Target, a DUF507 domain-containing protein from an Acidobacteriota bacterium: MVRPSRERLNQLARELLDALARSQAVILLKDREVVRQAMAHALTDELRREEEREENARKRIAAMARHAPKHGTPEYEELFRKFVEEEYLREGLDT

Starting design, an 82-residue minibinder: SIEADLLFADLIDEVLANASDEEIHIVLRALQRLESFIEARRAARADDDDDDEDDEADEIMLRLVRFMMRRVRRIMRRRRRR

Predicted starting complex, target first:
């Protein structure tokens, strides 16, 4: 499972905007490039926030010192996922 | 129109068909934050009649964001059943 790059997220934003344009489902927007930029910025900013959540989770595990599960074990991955979920809940986000 | 909405839904589903679960969740969370940002911007302008053009643009953007969020949530529910 590969973490999406900023380039990949920019591509998703372009594809979603292209779907809008092809569908004509929503009346043509006044500034199509502004909509694309807003979408791309929202996606890339969320990726940065995700990186911050993961770093916070790693720091919490590292703070456990010699009680910390070893990196690369199922125990580490379960705890890491749990701490990231706690970050989402603190922010009021869907998990 | 109903026909245009159905086409847009199909195109969105096509774009997201090959997106990973992580990418789908990032899209949803980004859309949630964009919705909140636009709502806050509109609330800050609520007593200012000079910005009717900006309010119209925000209304269009909110409808678009909310439509996409509904599609993304539908995809997430479908993937959970698998």
């Amino acid at each position: 499972m590969v973490r999406p790059s900023r380039e990949r997220l920019n591509q998703l934003a372009r594809e979603l905007l292209d779907a809008l344009a092809r569908s004509q489902a929503v009346i043509l927007l006044k500034d199509r490039e502004v909509v694309r930029q807003a979408m791309a910025h929202a996606l890339t900013d969320e990726l940065r926030r995700e990186e911050e959540r993961e770093e916070n989770a790693r720091k919490r595990i590292a703070a456990m010192a010699r009680h910390a599960p070893k990196h690369g074990t199922p125990e580490y991955e379960e705890l890491f996922r749990k701490f990231v979920e706690e970050e989402y809940l603190r922010e009021g986000l869907d998990t | 129109s109903i026909e245009a909405d159905l086409l847009f839904a199909d195109l969105i589903d096509e774009v997201l068909a090959n997106a990973s679960d992580e990418e789908i969740h990032i899209v949803l969370r980004a859309l949630q934050r964009l919705e909140s940002f636009i709502e806050a911007r509109r609330a800050a302008r609520a007593d200012d009649d000079d910005d009717d053009e900006d309010d119209e643009a925000d209304e269009i953007m909110l409808r678009l964001v909310r439509f996409m969020m509904r599609r993304v949530r539908r995809i997430m529910r479908r993937r959970r059943r698998r």

The site is mostly helical, with a nonpolar middle that includes the target's Leu16, Leu20, Met39, Ala42 and Leu43, and charged edges. The binder's helix 1 lies along the target's Glu15 to Ala25. Helix 2 runs from the target's Arg3 and Arg8 across Leu43 toward the acidic Glu46 and Asp94, while helix 3 covers the target's Leu20, Val35 and Met39.

All structures and outcomes here are computed predictions, untested by experiment. Each trial is compared with the parent sequence, meaning the best design up to that point.

## Trial 1: helix 2

With p.Val27Tyr/p.Arg29Lys, predicted binding goes down. In the parent, binder Val27 rests on the target's Leu43, and binder Arg29 forms salt bridges with the target's Glu46 and Glu50. The variant cannot be placed reliably, so its contacts are unknown. Tyrosine may crowd the interface, or lysine may replace arginine poorly.

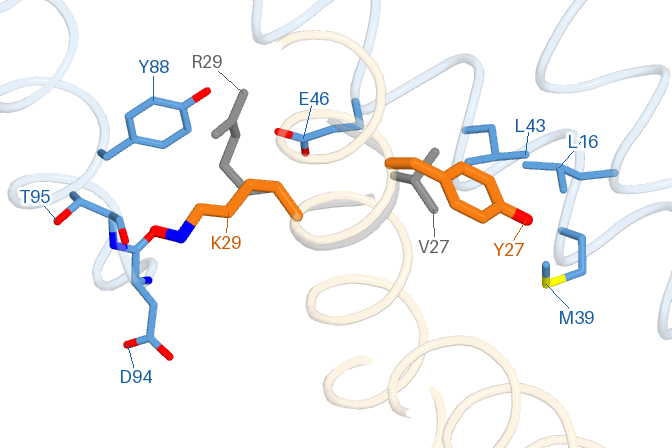
Close-up of p.Val27Tyr/p.Arg29Lys with target Leu43, Glu46 and Tyr88, showing old side chains in gray, new ones in orange and target residues in blue. In every panel, a dashed line is a polar contact in that particular model; the description keeps to bonds found in a majority of the models.

## Trial 2: helix 1

For p.Leu11His, the binding outlook is likely neutral. Histidine keeps the leucine's packing on the target's Ala19 and Arg22 but gives up Ser23. This position seems to tolerate a more polar side chain, though with no gain, and the parent stays.

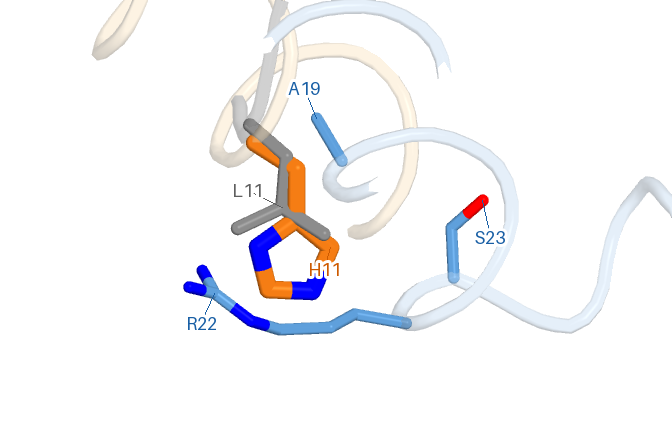
Binder p.Leu11His with target Ala19, Arg22 and Ser23.

## Trial 3: helix 3

Against the target, the p.Ala57Gln variant is predicted to perform far better than the parent sequence. Alanine makes no lasting contact, whereas glutamine hydrogen-bonds to the backbone of the target's Leu28 and Lys30 and packs against its Leu29 and Lys30. Loops often leave backbone groups unpaired, and a long amide side chain is well suited to reach them. Gln57 is carried forward.

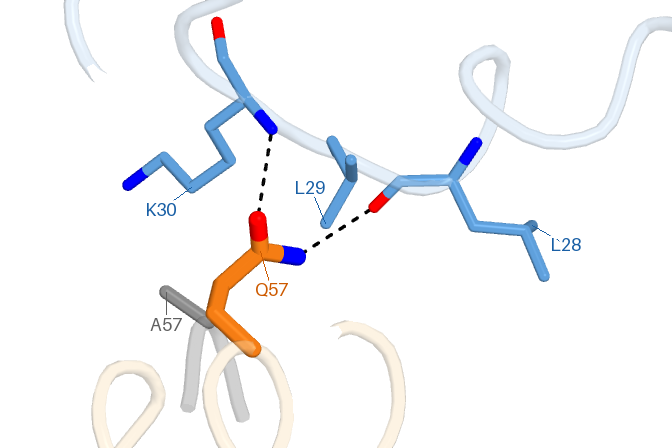
Binder p.Ala57Gln with target Leu28, Leu29 and Lys30.

## Trial 4: helix 2

Next comes p.Glu22Asp/p.Glu23Asp, and the result is a much looser predicted binder than the parent. The parent's Glu22 and Glu23 pair with the target's Arg3 and Arg8 respectively, and both lie against its Pro4. No dependable model of the complex emerges for the variant. Aspartate keeps the charge but is shorter and less favorable in a helix, either of which could matter.

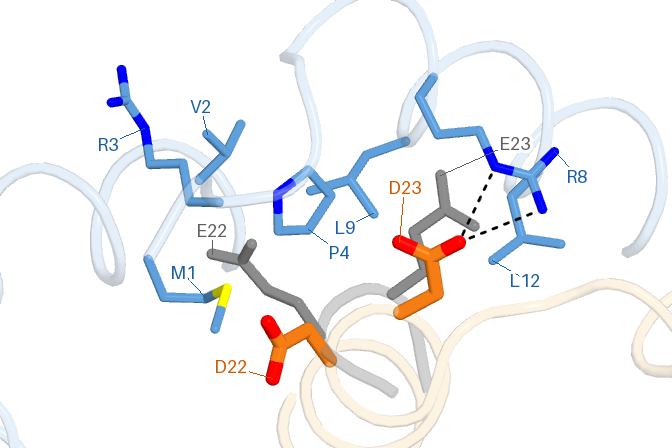
Binder p.Glu22Asp/p.Glu23Asp with target Arg3, Pro4 and Arg8.

## Trial 5: helix 3

Variant p.Glu53Pro/p.Ile60Trp has lower predicted affinity than the parent. Proline removes the salt bridge from binder position 53 to the target's Lys30 and may disturb the helix. Tryptophan shifts the packing of position 60 from the target's Leu28 and Leu29 to its Ile27 and Leu28. Either substitution could be responsible.

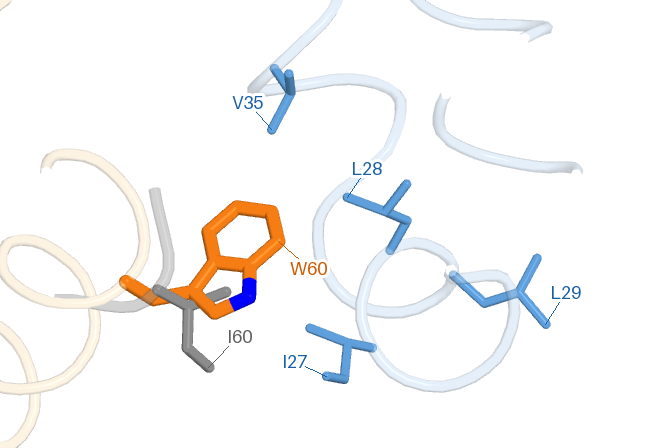
Binder p.Ile60Trp with target Ile27, Leu28 and Leu29.

## Trial 6: helix 2

With p.Ala30Leu, predicted binding drops sharply. Binder Ala30 sits against the target's Ala42 and Leu43, and with leucine there the binding mode becomes uncertain. The helices probably approach so closely here that a larger side chain pushes them apart.

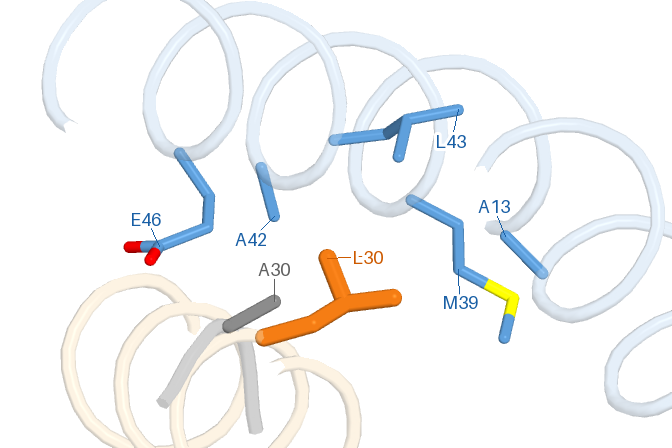
Binder p.Ala30Leu with target Ala42, Leu43 and Glu46.

## Trial 7: helix 2

For p.Glu22Arg/p.Arg33Glu, the binding outlook is likely strongly negative. Each reversed charge finds a partner: binder Arg22 pairs with the target's Glu50, and binder Glu33 with the target's Arg49. However, position 22 leaves the target's Arg3 and Pro4, position 33 loses the target's Glu46 and Glu91, and binder Arg29 loses its salt bridges. The new pairs apparently cannot replace that network.

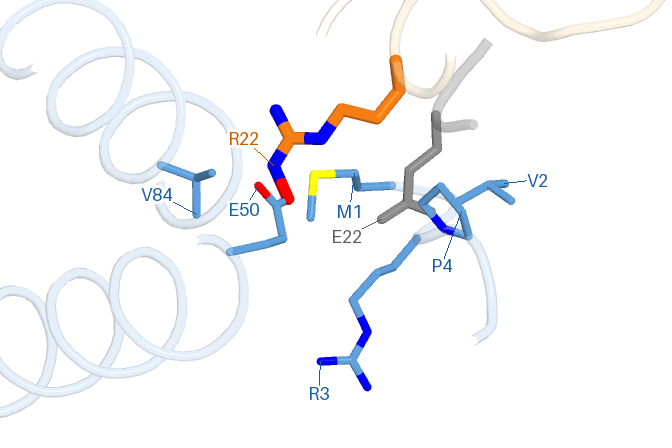
Binder p.Glu22Arg with target Met1, Arg3, Pro4 and Glu50.

## Trial 8: helices 2 and 3

The p.Glu22Asp/p.Glu53Asp variant is expected to perform worse than the parent. Binder Asp53 still pairs with the target's Lys30, although it no longer packs against it. Binder Asp22 trades the target's Arg3 and Pro4 for Met1 alone. The larger contact loss is at position 22, making it the likelier cause.

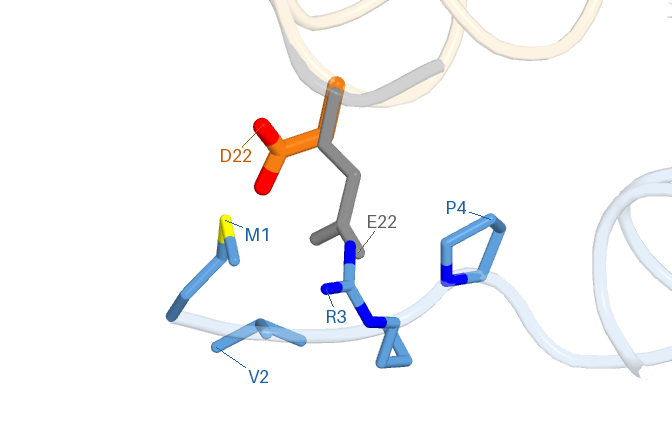
Binder p.Glu22Asp with target Met1, Arg3 and Pro4.

## Trial 9: helices 1 and 2

The substitutions here are p.Phe8Gln/p.Glu22Lys, and the modelled binder is about as tight as the parent, which is retained. Binder Gln8 leaves the target's Ala19, stays on its Leu20 and hydrogen-bonds to its Ser23. Binder Lys22 packs on the target's Met1, Pro4 and Glu50, and pairs with Glu50 and Glu54 instead of Arg3. Position 22 therefore seems not to require an acid, though the two effects could be offsetting each other.

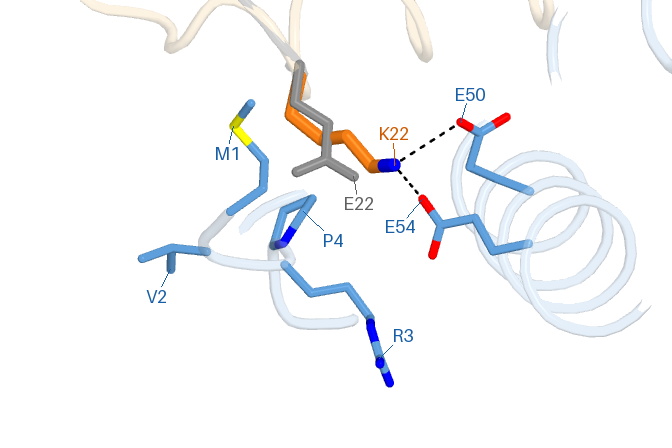
Binder p.Glu22Lys with target Pro4, Glu50 and Glu54.

## Trial 10: helices 1 and 3

For variant p.Leu7Ile/p.Gln57Asn, computed affinity is lower than the parent's. Binder Ile7 touches the target's Ser23 just as leucine does. Binder Asn57 loses its hold on the target's Leu28 to Lys30 loop, and binder Glu53 also lets go of Lys30. Asparagine offers the same amide as glutamine, so the missing methylene of reach is the probable problem.

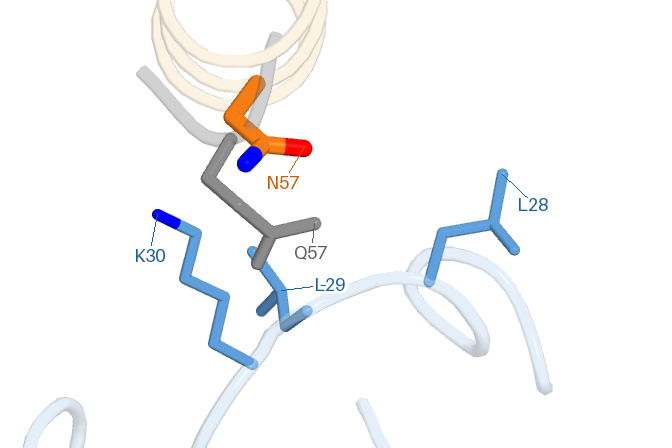
Binder p.Gln57Asn with target Leu28, Leu29 and Lys30.

## Trial 11: loop after helix 1

With p.Ala19Val, predicted binding falls steeply. Binder Ala19 only grazes the target's Arg8, while valine packs on the target's Leu12. Elsewhere, binder Glu22 loses the target's Pro4, and binder Arg29 loses the target's Glu50 and Leu93. A larger residue in this loop may shift helix 2, costing more than the added contact is worth.

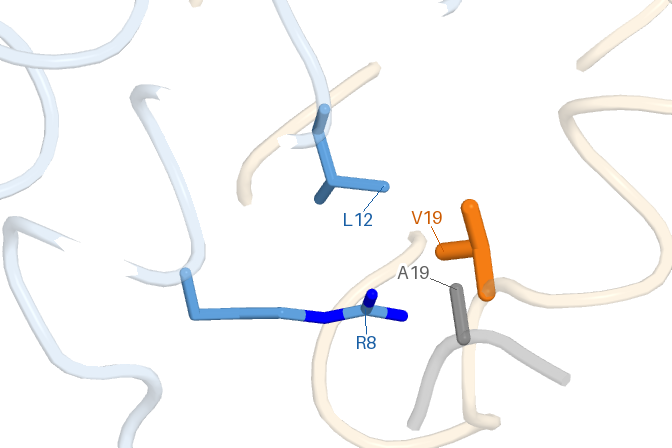
Binder p.Ala19Val with target Arg8 and Leu12.

## Trial 12: helices 2 and 3

For p.Glu22Phe/p.Glu53Asp, the binding outlook is likely positive. Binder Phe22 gives up the salt bridge to the target's Arg3 but packs on its Arg3, Pro4, Leu47 and Glu50, while binder Asp53 stays paired with the target's Lys30. Trial 8 differs only in having aspartate at position 22, so phenylalanine accounts for the gap between them. The ring probably covers nonpolar surface while avoiding repulsion from the target's Glu50. Both substitutions are carried forward.

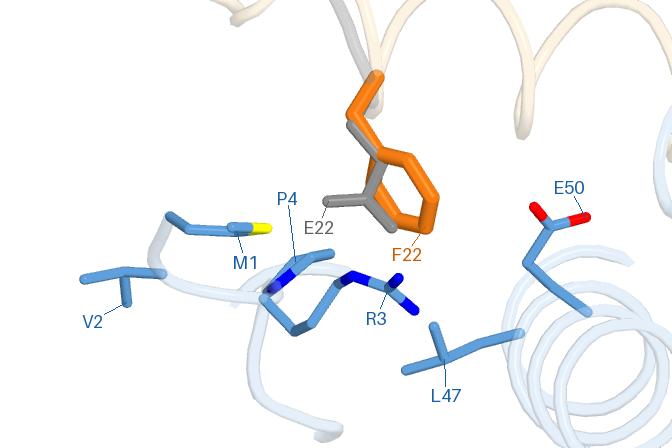
Binder p.Glu22Phe with target Arg3, Pro4, Leu47 and Glu50.

## Trial 13: helix 2

The p.Leu31Thr/p.Arg33Lys variant is predicted to perform worse than the parent. Binder Thr31 scarcely reaches the target's Met39, which leucine packs against. Binder Lys33 keeps the salt bridge to the target's Glu46, but swaps Glu91 for Asp45 and comes off Arg49. Thinner nonpolar packing and the altered charge pairing are both plausible causes.

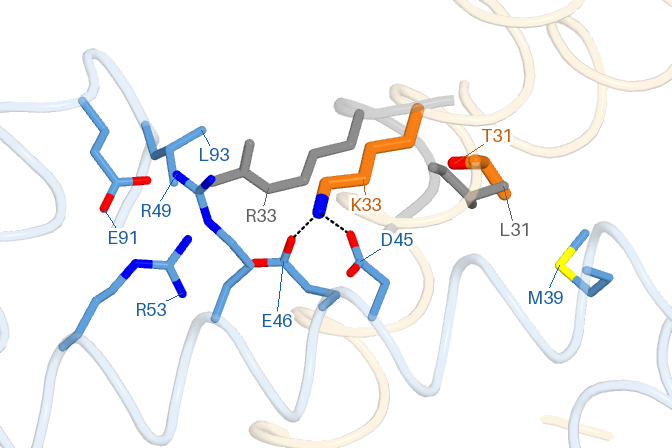
Binder p.Leu31Thr/p.Arg33Lys with target Met39, Asp45, Glu46 and Glu91.

## Trial 14: helix 3

This trial evaluates p.Val65Phe, which gives a tighter predicted binder than the parent. Valine has no persistent contact, but phenylalanine reaches the target's Val35 and Met39. Binder Ile26 and Leu34 also gain packing, on the target's Leu43 and Ala38 respectively. The ring appears to fill spare room over a hydrophobic patch, and Phe65 joins the parent sequence.

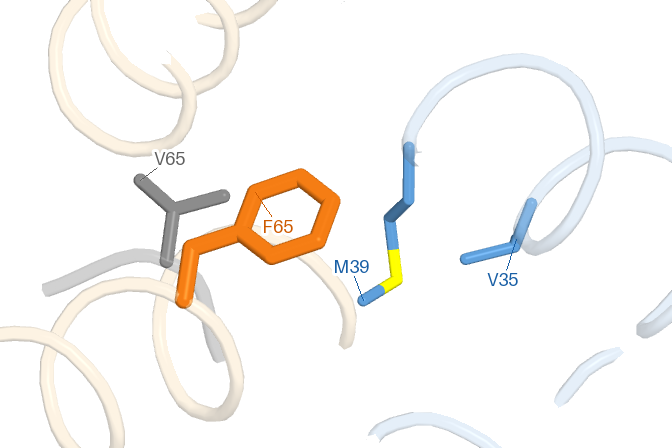
Binder p.Val65Phe with target Val35 and Met39.

## Trial 15: helices 2 and 3

Variant p.Glu23Gln/p.Met61Phe has far lower predicted affinity than the parent. Binder Gln23 loses the salt bridge to the target's Arg8 and the packing on its Arg8 and Leu12, keeping only Pro4. Binder Phe61 adds the target's Leu29 to its Val35 contact, but binder Asp53 no longer pairs with the target's Lys30. The lost charge at position 23 is a likely cause, though crowding by the ring cannot be excluded.

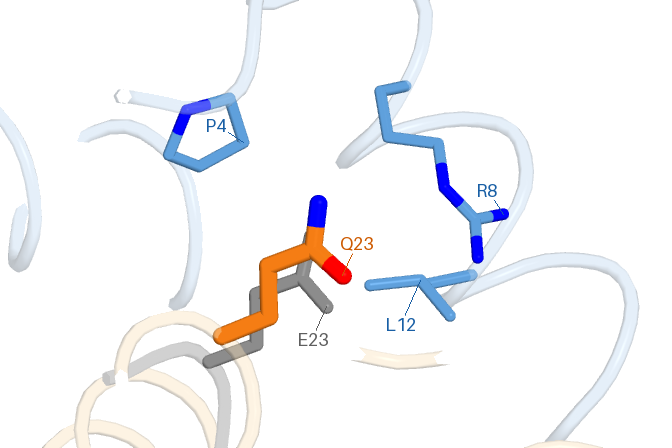
Binder p.Glu23Gln with target Pro4, Arg8 and Leu12.

## Trial 16: loop and helix 3

With p.Ala19Glu/p.Gln57Thr, predicted binding goes down markedly. Binder Glu19 forms a salt bridge with the target's Arg8, while binder Glu23 loses its packing on that arginine. Binder Thr57, like alanine and asparagine before it, makes no stable contact with the target's loop. This again suggests that length matters at position 57, although Glu19 may share the cost.

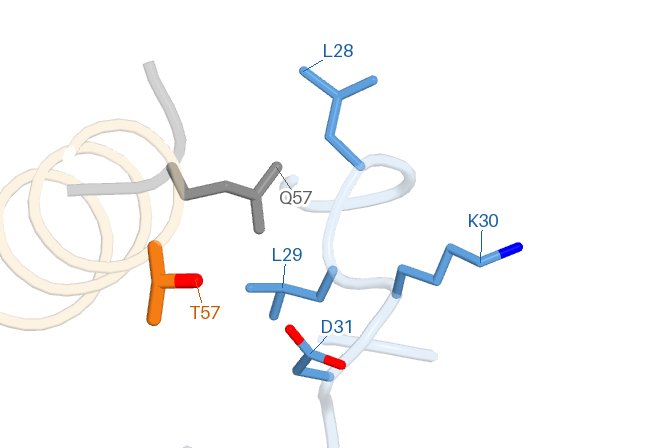
Binder p.Gln57Thr with target Leu28, Leu29 and Lys30.

## Trial 17: helix 1

For p.Phe8Leu, the binding outlook is likely neutral. Leucine covers the same target residues as phenylalanine, namely Ala19, Leu20 and Ser23, so an aromatic ring seems unnecessary here. The parent keeps Phe8.

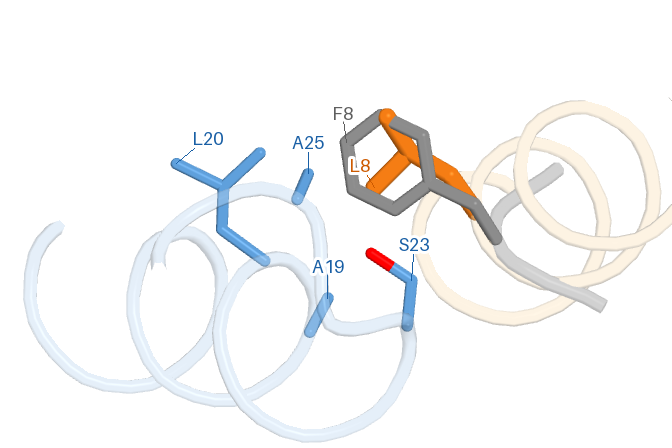
Binder p.Phe8Leu with target Ala19, Leu20 and Ser23.

## Trial 18: loop and helix 2

The p.Ala19Glu/p.Leu28Ile variant is expected to perform worse than the parent. Binder Glu19 again pairs with the target's Arg8, and binder position 28 only brushes the target's Asp94 with either side chain. The contacts do not clearly explain the decline. Every variant that enlarges binder Ala19 fares worse, however, which suggests that the loop prefers a small residue.

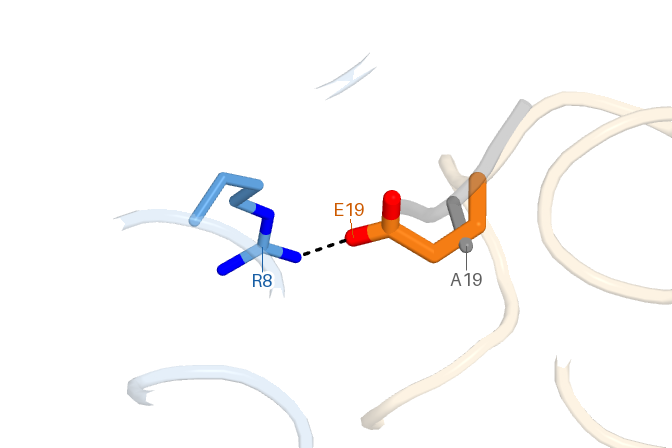
Binder p.Ala19Glu with target Arg8.

## Trial 19: helices 1 and 3

With p.Leu7Arg/p.Ile60Ser under evaluation, the result is a tighter predicted binder than the parent. Binder Leu7 has no consistent contact in this parent, whereas arginine packs on the target's Ser23 and hydrogen-bonds to its backbone. Binder Ser60 gives up isoleucine's packing on the target's Ala25, Leu28 and Leu29, and takes over the Leu28 backbone hydrogen bond from binder Gln57. Binder Leu64 gains the target's Ile27 and Leu29, perhaps because serine leaves more room. The contributions cannot be separated, and both substitutions are kept.

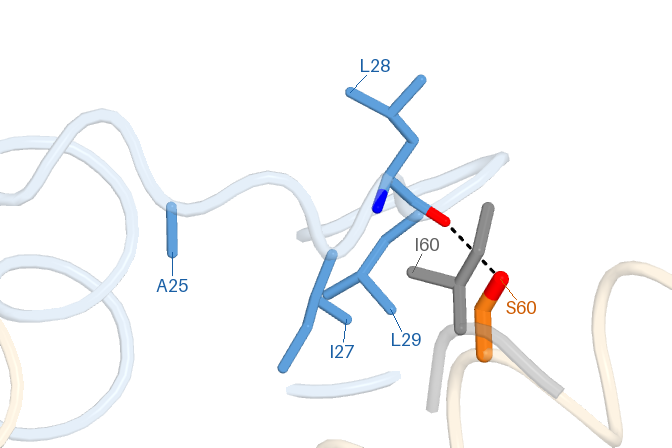
Binder p.Ile60Ser with target Ala25, Ile27, Leu28 and Leu29.

## The final design

The best design overall is p.Leu7Arg/p.Glu22Phe/p.Glu53Asp/p.Ala57Gln/p.Ile60Ser/p.Val65Phe. It is predicted to bind far better than the starting design, and its interface is modelled with confidence.

Final sequence: SIEADLRFADLIDEVLANASDFEIHIVLRALQRLESFIEARRAARADDDDDDDDDEQDESMLRLFRFMMRRVRRIMRRRRRR

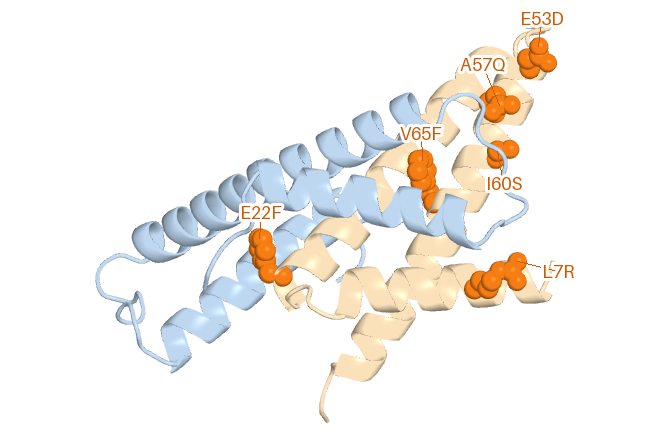
The final complex, with the target in pale blue, the binder in pale orange and the side chains that differ from the start as orange spheres.

## What this target wants

The predictions favor a close-fitting nonpolar center. Binder Ile26, Val27, Ala30 and Leu34 cover the target's Ala38 to Leu43 stretch, with position 30 kept small. Phenylalanine suits binder position 65, over the target's Val35 and Met39, and position 22, between the target's Pro4 and Leu47.

At the edges, they favor polar side chains that reach the target's backbone. The clearest case is binder Gln57 at the target's Leu28 to Lys30 loop, while Ser60 and Arg7 are supported only as a pair. They also favor keeping binder Glu23 against the target's Arg8, and binder Arg29 and Arg33 by the target's Glu46, though that evidence comes from combined substitutions. Binder positions 8 and 11 appear more forgiving.

The changes to avoid, by these predictions, are added bulk at binder positions 19 and 30, a shorter side chain at 57, aspartate at 22, and loss of the glutamate at 23. A new salt bridge is not enough reason to keep a substitution, since several variants gain one and are still predicted to bind less well.